# Side-chain replacements in a minibinder against polymerase delta-interacting protein 2

The target is polymerase delta-interacting protein 2 from a flatworm (Platyhelminthes), possibly a single domain of it. The site consists of strands bearing aromatic and aliphatic side chains, together with neighbouring loops.

Target sequence: MTEGIRTTTVPFFMGRRLVVGERPEKYIRYWRYLIRLENLSSERVQLRERFWKVFSITGSLESVRGKGVVGMQPILAEDSPIFQYHSHVQVPVPWAHMWGSLRFERPNGSSFDVKIPSFPLCDRAYWSGNGNKPKEKVK

The starting design is a helical minibinder of 66 residues: MSFEEELSEEELDELDRQAVEAAMEGDIERATRIRKRLFRGLGPERARAQYRENPELKEIHERYAQ

All structures and outcomes are computed rather than measured, with each effect resting on how a structure prediction rates the interface. Every step alters the binder and is compared with the running best from which it is made.

## Methionine 24 to glutamate

Met24, in the binder's first helix, rests against the target's Trp99. Its replacement by glutamate is a large predicted loss for binding, and the starting design is retained. The variant cannot be placed reliably, but a carboxylate is probably a poor substitute for a nonpolar chain beside an indole ring.

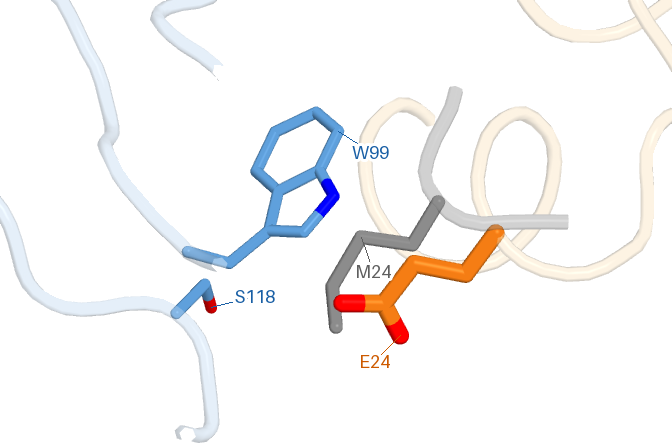
Methionine 24 to glutamate, laid onto the earlier pose, with the old side chain gray, the new one orange and target Trp99 and Ser118 blue. The close-ups each come from a single predicted structure, whose polar contacts are dashed; the text goes by what most predictions agree on, which may be fewer bonds.

## Glutamate 9 to threonine, alanine 23 to tryptophan, arginine 35 to phenylalanine

The binder's Glu9 grazes the target around Trp127, Ala23 meets target Phe55 and Trp99, and Arg35 lies against target Phe55 and Ile57. With all three replaced, the binder is predicted to bind far more loosely, and the variant is discarded. No dependable pose emerges. Tryptophan may overfill the space occupied by alanine, although this step cannot assign the blame.

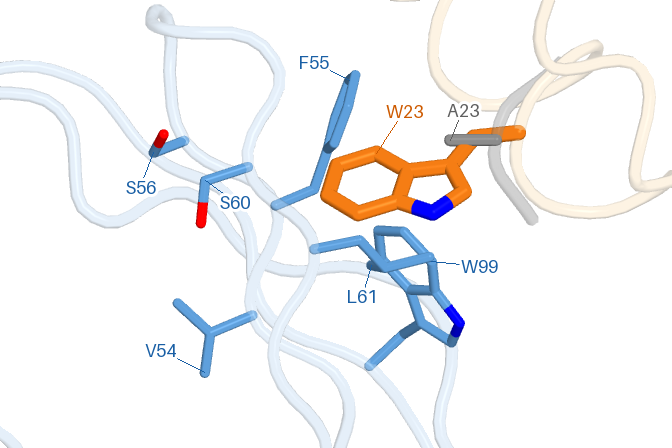
Alanine 23 to tryptophan, laid onto the earlier pose, near target Phe55, Leu61 and Trp99.

## Aspartate 16 to tryptophan

Asp16, in the first helix, hydrogen-bonds to the target's Trp95 and His97. If it becomes tryptophan, the binder is expected to bind far better, and this variant becomes the running best. The new residue keeps a hydrogen bond to His97 while spanning target Phe55, Ser56, Ile57, Trp95 and Ala96. The likely benefit is that a broad ring covers this largely nonpolar surface without the cost of burying a charge.

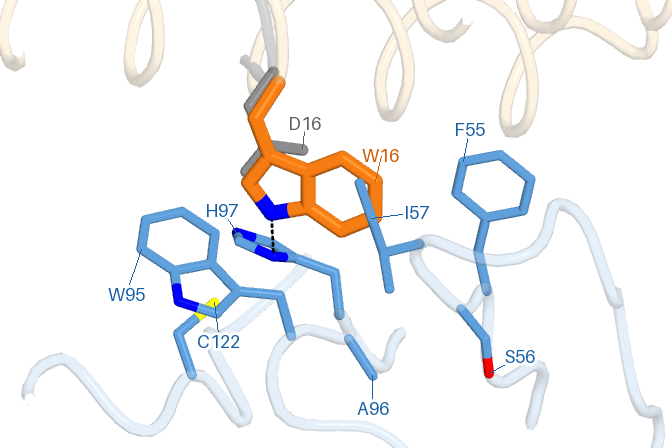
Aspartate 16 to tryptophan among target Phe55, Ile57, Trp95 and His97.

## Phenylalanine 39 to methionine

Phe39, in the binder's second helix, presses on target Ile57. Methionine here is a predicted loss for binding and is not kept. It only brushes Ile57, which suggests that a thin, flexible chain covers this residue less well than a rigid ring.

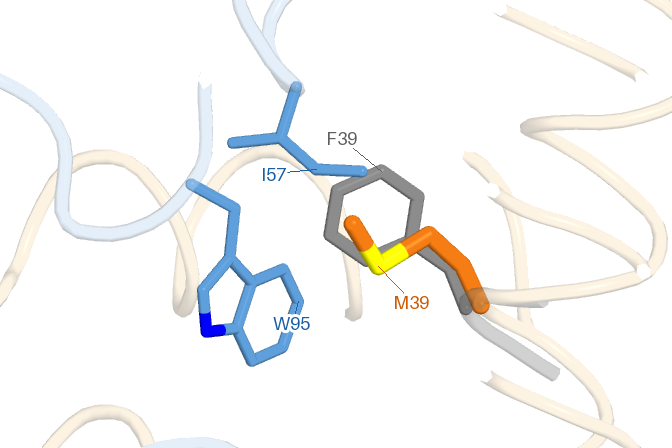
Phenylalanine 39 to methionine beside target Ile57 and Trp95.

## Glutamate 9 to serine

In the running best, Glu9 touches target Ser128 and hydrogen-bonds to the backbone of Gly129. With serine in its place, the modelled binder binds about as before, so glutamate stays. Serine still meets Ser128 and bonds to the backbone of target Trp127, apparently trading one polar contact for an equivalent one.

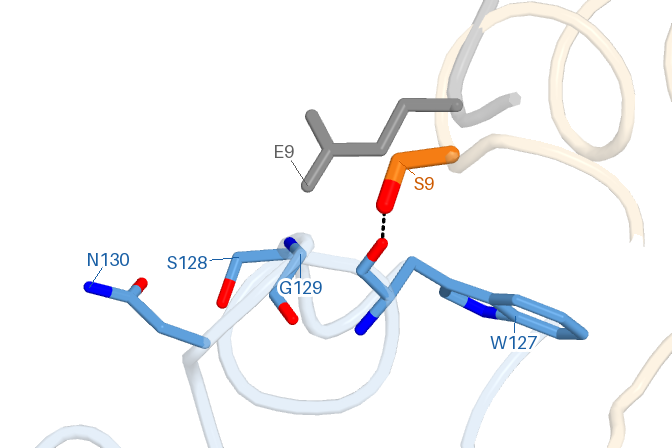
Glutamate 9 to serine near target Trp127, Ser128 and Gly129.

## Glutamine 50 to leucine

Gln50, in the binder's third helix, lies against target Tyr126. If it becomes leucine, the binder is predicted to bind better, and the replacement is carried forward. Leucine reaches target Pro94 and Trp95 as well as Tyr126, while binder Leu12 and Leu38 also settle against Trp95. A branched aliphatic chain seems to complete a hydrophobic cluster around that ring.

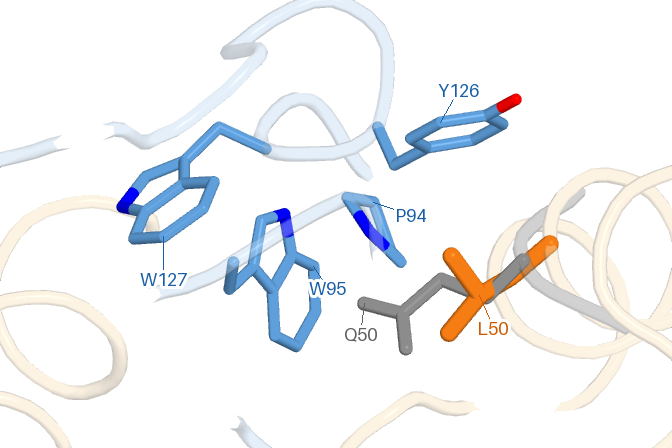
Glutamine 50 to leucine with target Pro94, Trp95 and Tyr126.

## Leucine 12 to isoleucine, tryptophan 16 to isoleucine, arginine 35 to leucine

The binder's Leu12 contacts target Trp95 and Trp127, its Trp16 covers the strands, and its Arg35 hydrogen-bonds to the target backbone at Ile57 and Thr58. The triple replacement is a large computed loss for binding and is dropped. The pose shifts, Ile12 loses Trp95, Ile16 no longer reaches target Phe55 or His97, and Leu35 lacks the backbone bonds. Any of these changes may contribute.

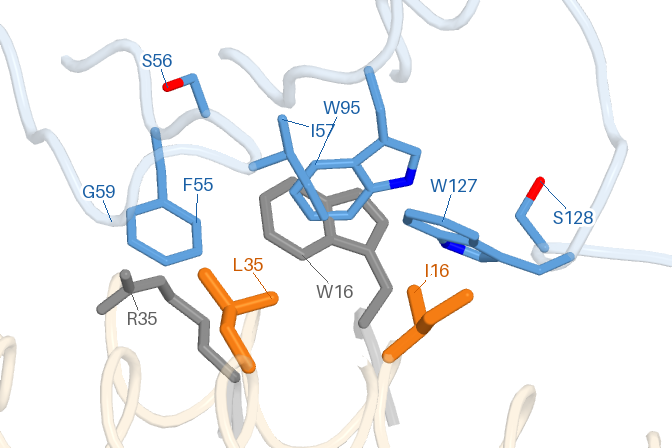
Tryptophan 16 to isoleucine and arginine 35 to leucine, with target Phe55, Ile57, Trp95 and Trp127.

## Asparagine 54 to aspartate

Asn54, in a binder loop, hydrogen-bonds to target Arg29 and sits against Pro94. Once aspartate is introduced, predicted binding is much as before, and the running best stands. Aspartate only skims target Pro92 and Pro94, so the original contacts either matter little or are offset by small adjustments elsewhere.

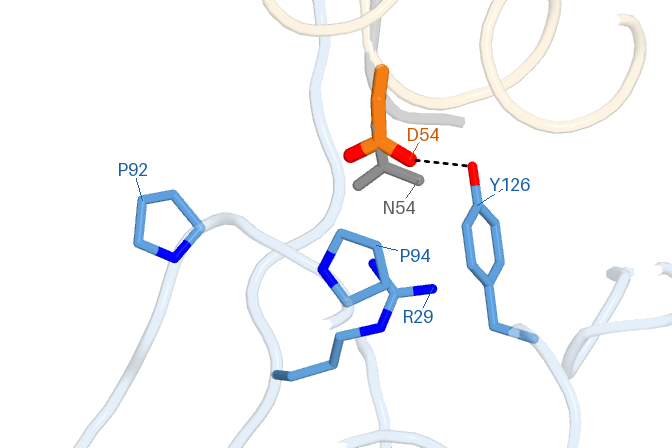
Asparagine 54 to aspartate near target Arg29, Pro92 and Pro94.

## Leucine 50 to tyrosine

The binder's Leu50 nestles among target Pro94, Trp95 and Tyr126. If tyrosine takes its place, the binder is expected to bind worse, so leucine remains. Tyrosine retains only Tyr126, and binder Leu12 and Leu42 lose contact with Trp95. Like glutamine, this longer, polar-tipped side chain appears to fit the cluster less well than leucine.

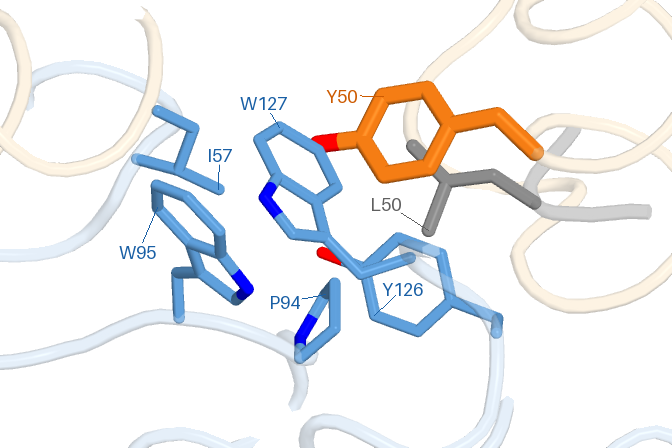
Leucine 50 to tyrosine with target Pro94, Trp95 and Tyr126.

## Aspartate 13 to tryptophan

Asp13, in the first helix, forms a salt bridge with target Arg124. Tryptophan here is binding-neutral in the prediction, leaving the running best unchanged. The ring lies against target His97, Pro120, Cys122 and Trp127, and this added packing may roughly repay the lost salt bridge.

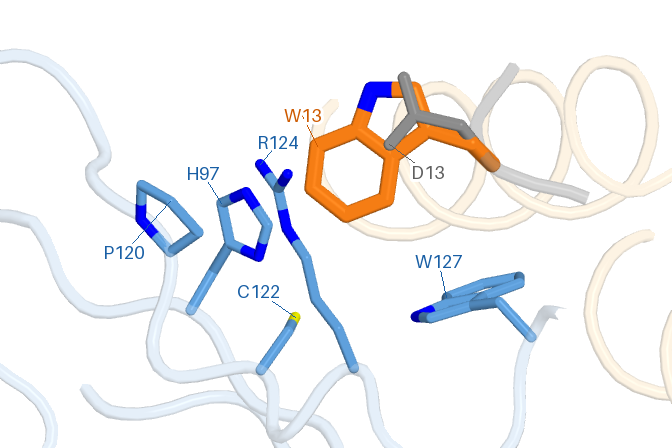
Aspartate 13 to tryptophan among target His97, Cys122, Arg124 and Trp127.

## Phenylalanine 39 to aspartate

This step returns to the binder's Phe39, which covers target Ile57. With aspartate there, the binder is predicted to bind far more loosely, and phenylalanine is kept. Aspartate makes no lasting contact with the target. Taken with the milder loss for methionine, this suggests that Ile57 needs nonpolar cover, which a short, charged group cannot give.

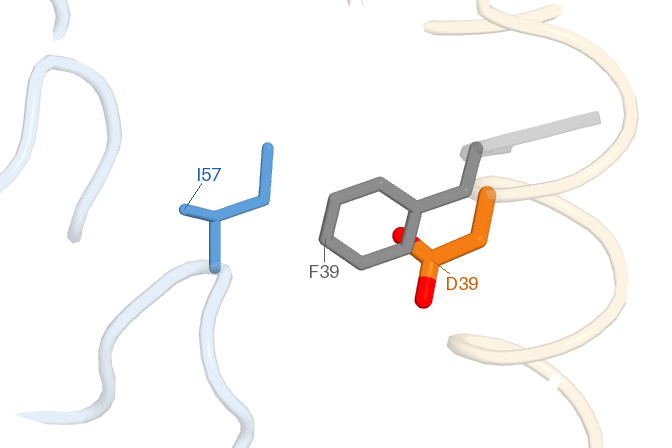
Phenylalanine 39 to aspartate beside target Ile57.

## Methionine 24 to leucine

The binder's Met24 now touches both Trp99 and Ser118 of the target. If it becomes leucine, the modelled binder binds worse, and the variant is set aside. Leucine keeps Trp99 but loses Ser118. Hydrophobicity alone thus seems insufficient, and the reach of an unbranched chain may also matter.

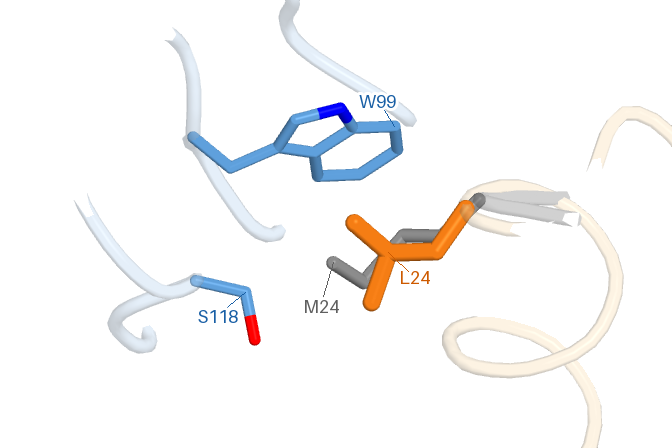
Methionine 24 to leucine with target Trp99 and Ser118.

## Leucine 42 to threonine

Leu42, in the binder's second helix, leans on target Trp95. Its replacement by threonine is computed to be binding-neutral and is not taken up. Threonine has no persistent target contact, so this leucine is probably dispensable while other side chains surround Trp95.

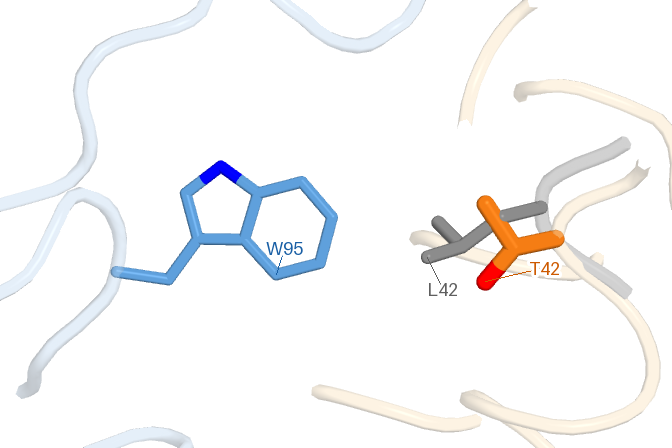
Leucine 42 to threonine near target Trp95.

## Leucine 12 to phenylalanine, aspartate 13 to tryptophan, asparagine 54 to aspartate

The binder's Leu12 meets target Trp95 and Trp127, Asp13 pairs with target Arg124, and Asn54 bonds to target Arg29. Once all three replacements are made, the binder is predicted to bind more tightly, and they enter the running best together.

Phe12 contacts the same two tryptophans, Trp13 lies against both and against target Cys122 and Arg124, and Asp54 makes only glancing contact. Binder Arg46 also gains a hydrogen bond to the backbone of target Tyr126. An enlarged aromatic cluster is a plausible cause. The replacements at 13 and 54 are each neutral alone, but Phe12 is never tested singly, so its effect cannot be separated from that of the combination.

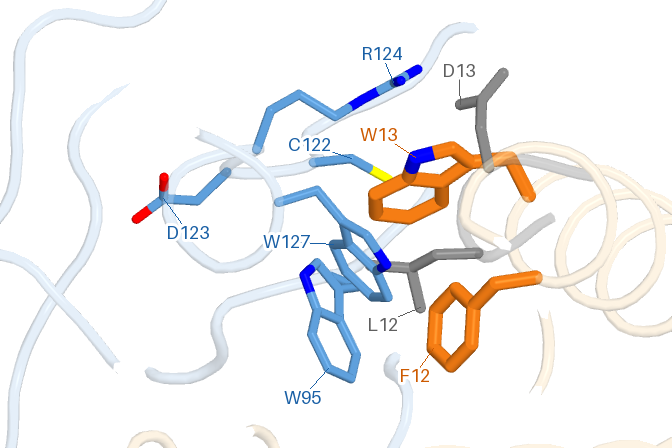
Aspartate 13 to tryptophan and leucine 12 to phenylalanine, with target Trp95, Cys122, Arg124 and Trp127.

## Tryptophan 16 to glutamate, methionine 24 to alanine, arginine 35 to leucine

The binder's Trp16 spans the strands, Met24 reaches target Trp99 and Ser118, and Arg35 holds the target backbone at Ile57 and Thr58. If all three are replaced, the binder is expected to bind far worse, so none is retained. In a shifted pose, Glu16 keeps only a hydrogen bond to target His97, Ala24 loses Ser118, and Leu35 loses the backbone bonds. Removing the indole probably matters, though it is not isolated here.

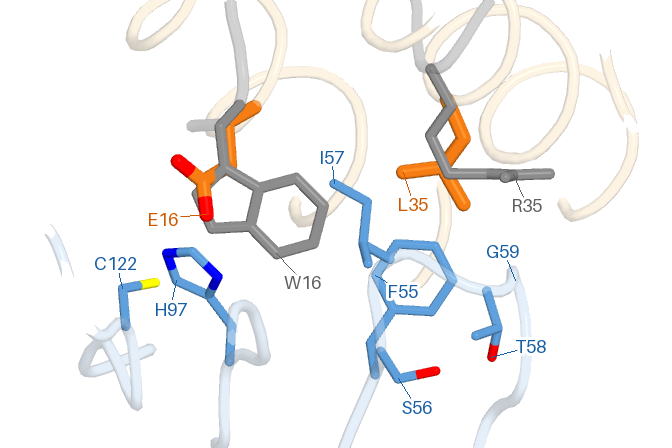
Tryptophan 16 to glutamate and arginine 35 to leucine, with target Phe55, Ile57, Thr58 and His97.

## Arginine 35 to leucine

Besides its backbone bonds, the binder's Arg35 lies along target Phe55, Ile57 and Gly59. Leucine at this position alone is a predicted loss for binding, and arginine stays. Leucine touches only Phe55, and its side chain cannot donate hydrogen bonds, which likely explains the decline. The loss is smaller than in either triple variant containing Leu35, implying that their other replacements add to the damage.

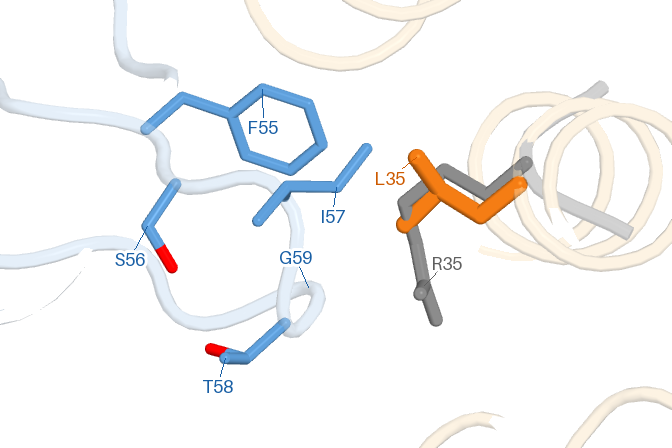
Arginine 35 to leucine near target Phe55, Ile57, Thr58 and Gly59.

## Arginine 52 to asparagine

Arg52, in the binder's third helix, has no stable partner on the target. With asparagine substituted, the binder is predicted to bind about as before, and the running best is unchanged. Asparagine likewise finds no partner, consistent with a position outside the interface.

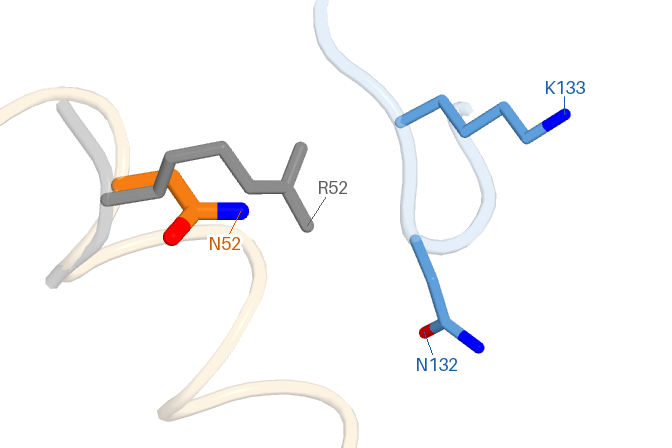
Arginine 52 to asparagine with target Asn132 and Lys133.

## The final design and the target's preferences

The overall best design has the sequence: MSFEEELSEEEFWELWRQAVEAAMEGDIERATRIRKRLFRGLGPERARALYREDPELKEIHERYAQ

It carries leucine 12 to phenylalanine, aspartate 13 to tryptophan, aspartate 16 to tryptophan, glutamine 50 to leucine and asparagine 54 to aspartate. Its interface is modelled with confidence, and its predicted binding is far better than that of the starting design.

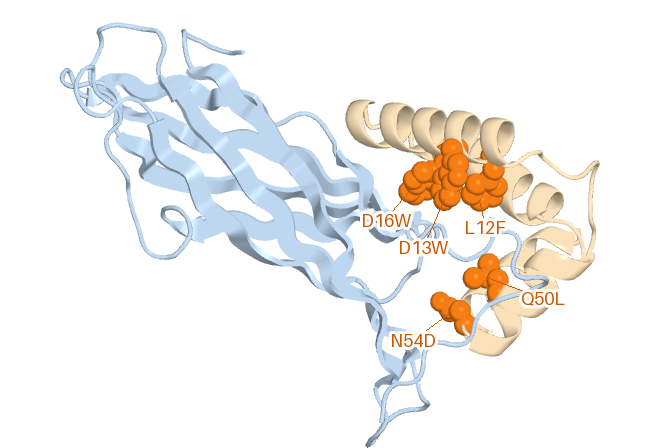
The final complex, with the target pale blue, the binder pale orange and side chains that differ from the start as orange spheres.

Above all, the predictions favor tryptophan at binder position 16, where it covers the target surface between Phe55 and Trp95 and hydrogen-bonds to His97. Around the target's Trp95, Tyr126 and Trp127, they favor leucine at binder position 50 and, on the evidence of a combined step, aromatic rings at 12 and 13. They also favor keeping three original binder residues: Met24 against target Trp99, Phe39 over target Ile57, and Arg35 as a hydrogen-bond donor to the target backbone at Ile57 and Thr58.

Binder positions 9, 42, 52 and 54 tolerate the single replacements tried. The choices to avoid, according to the predictions, are acidic side chains at 16, 24 or 39, polar-tipped ones at 50, and nonpolar substitutes that give up reach or hydrogen bonds, such as leucine at 24 or 35 and methionine at 39.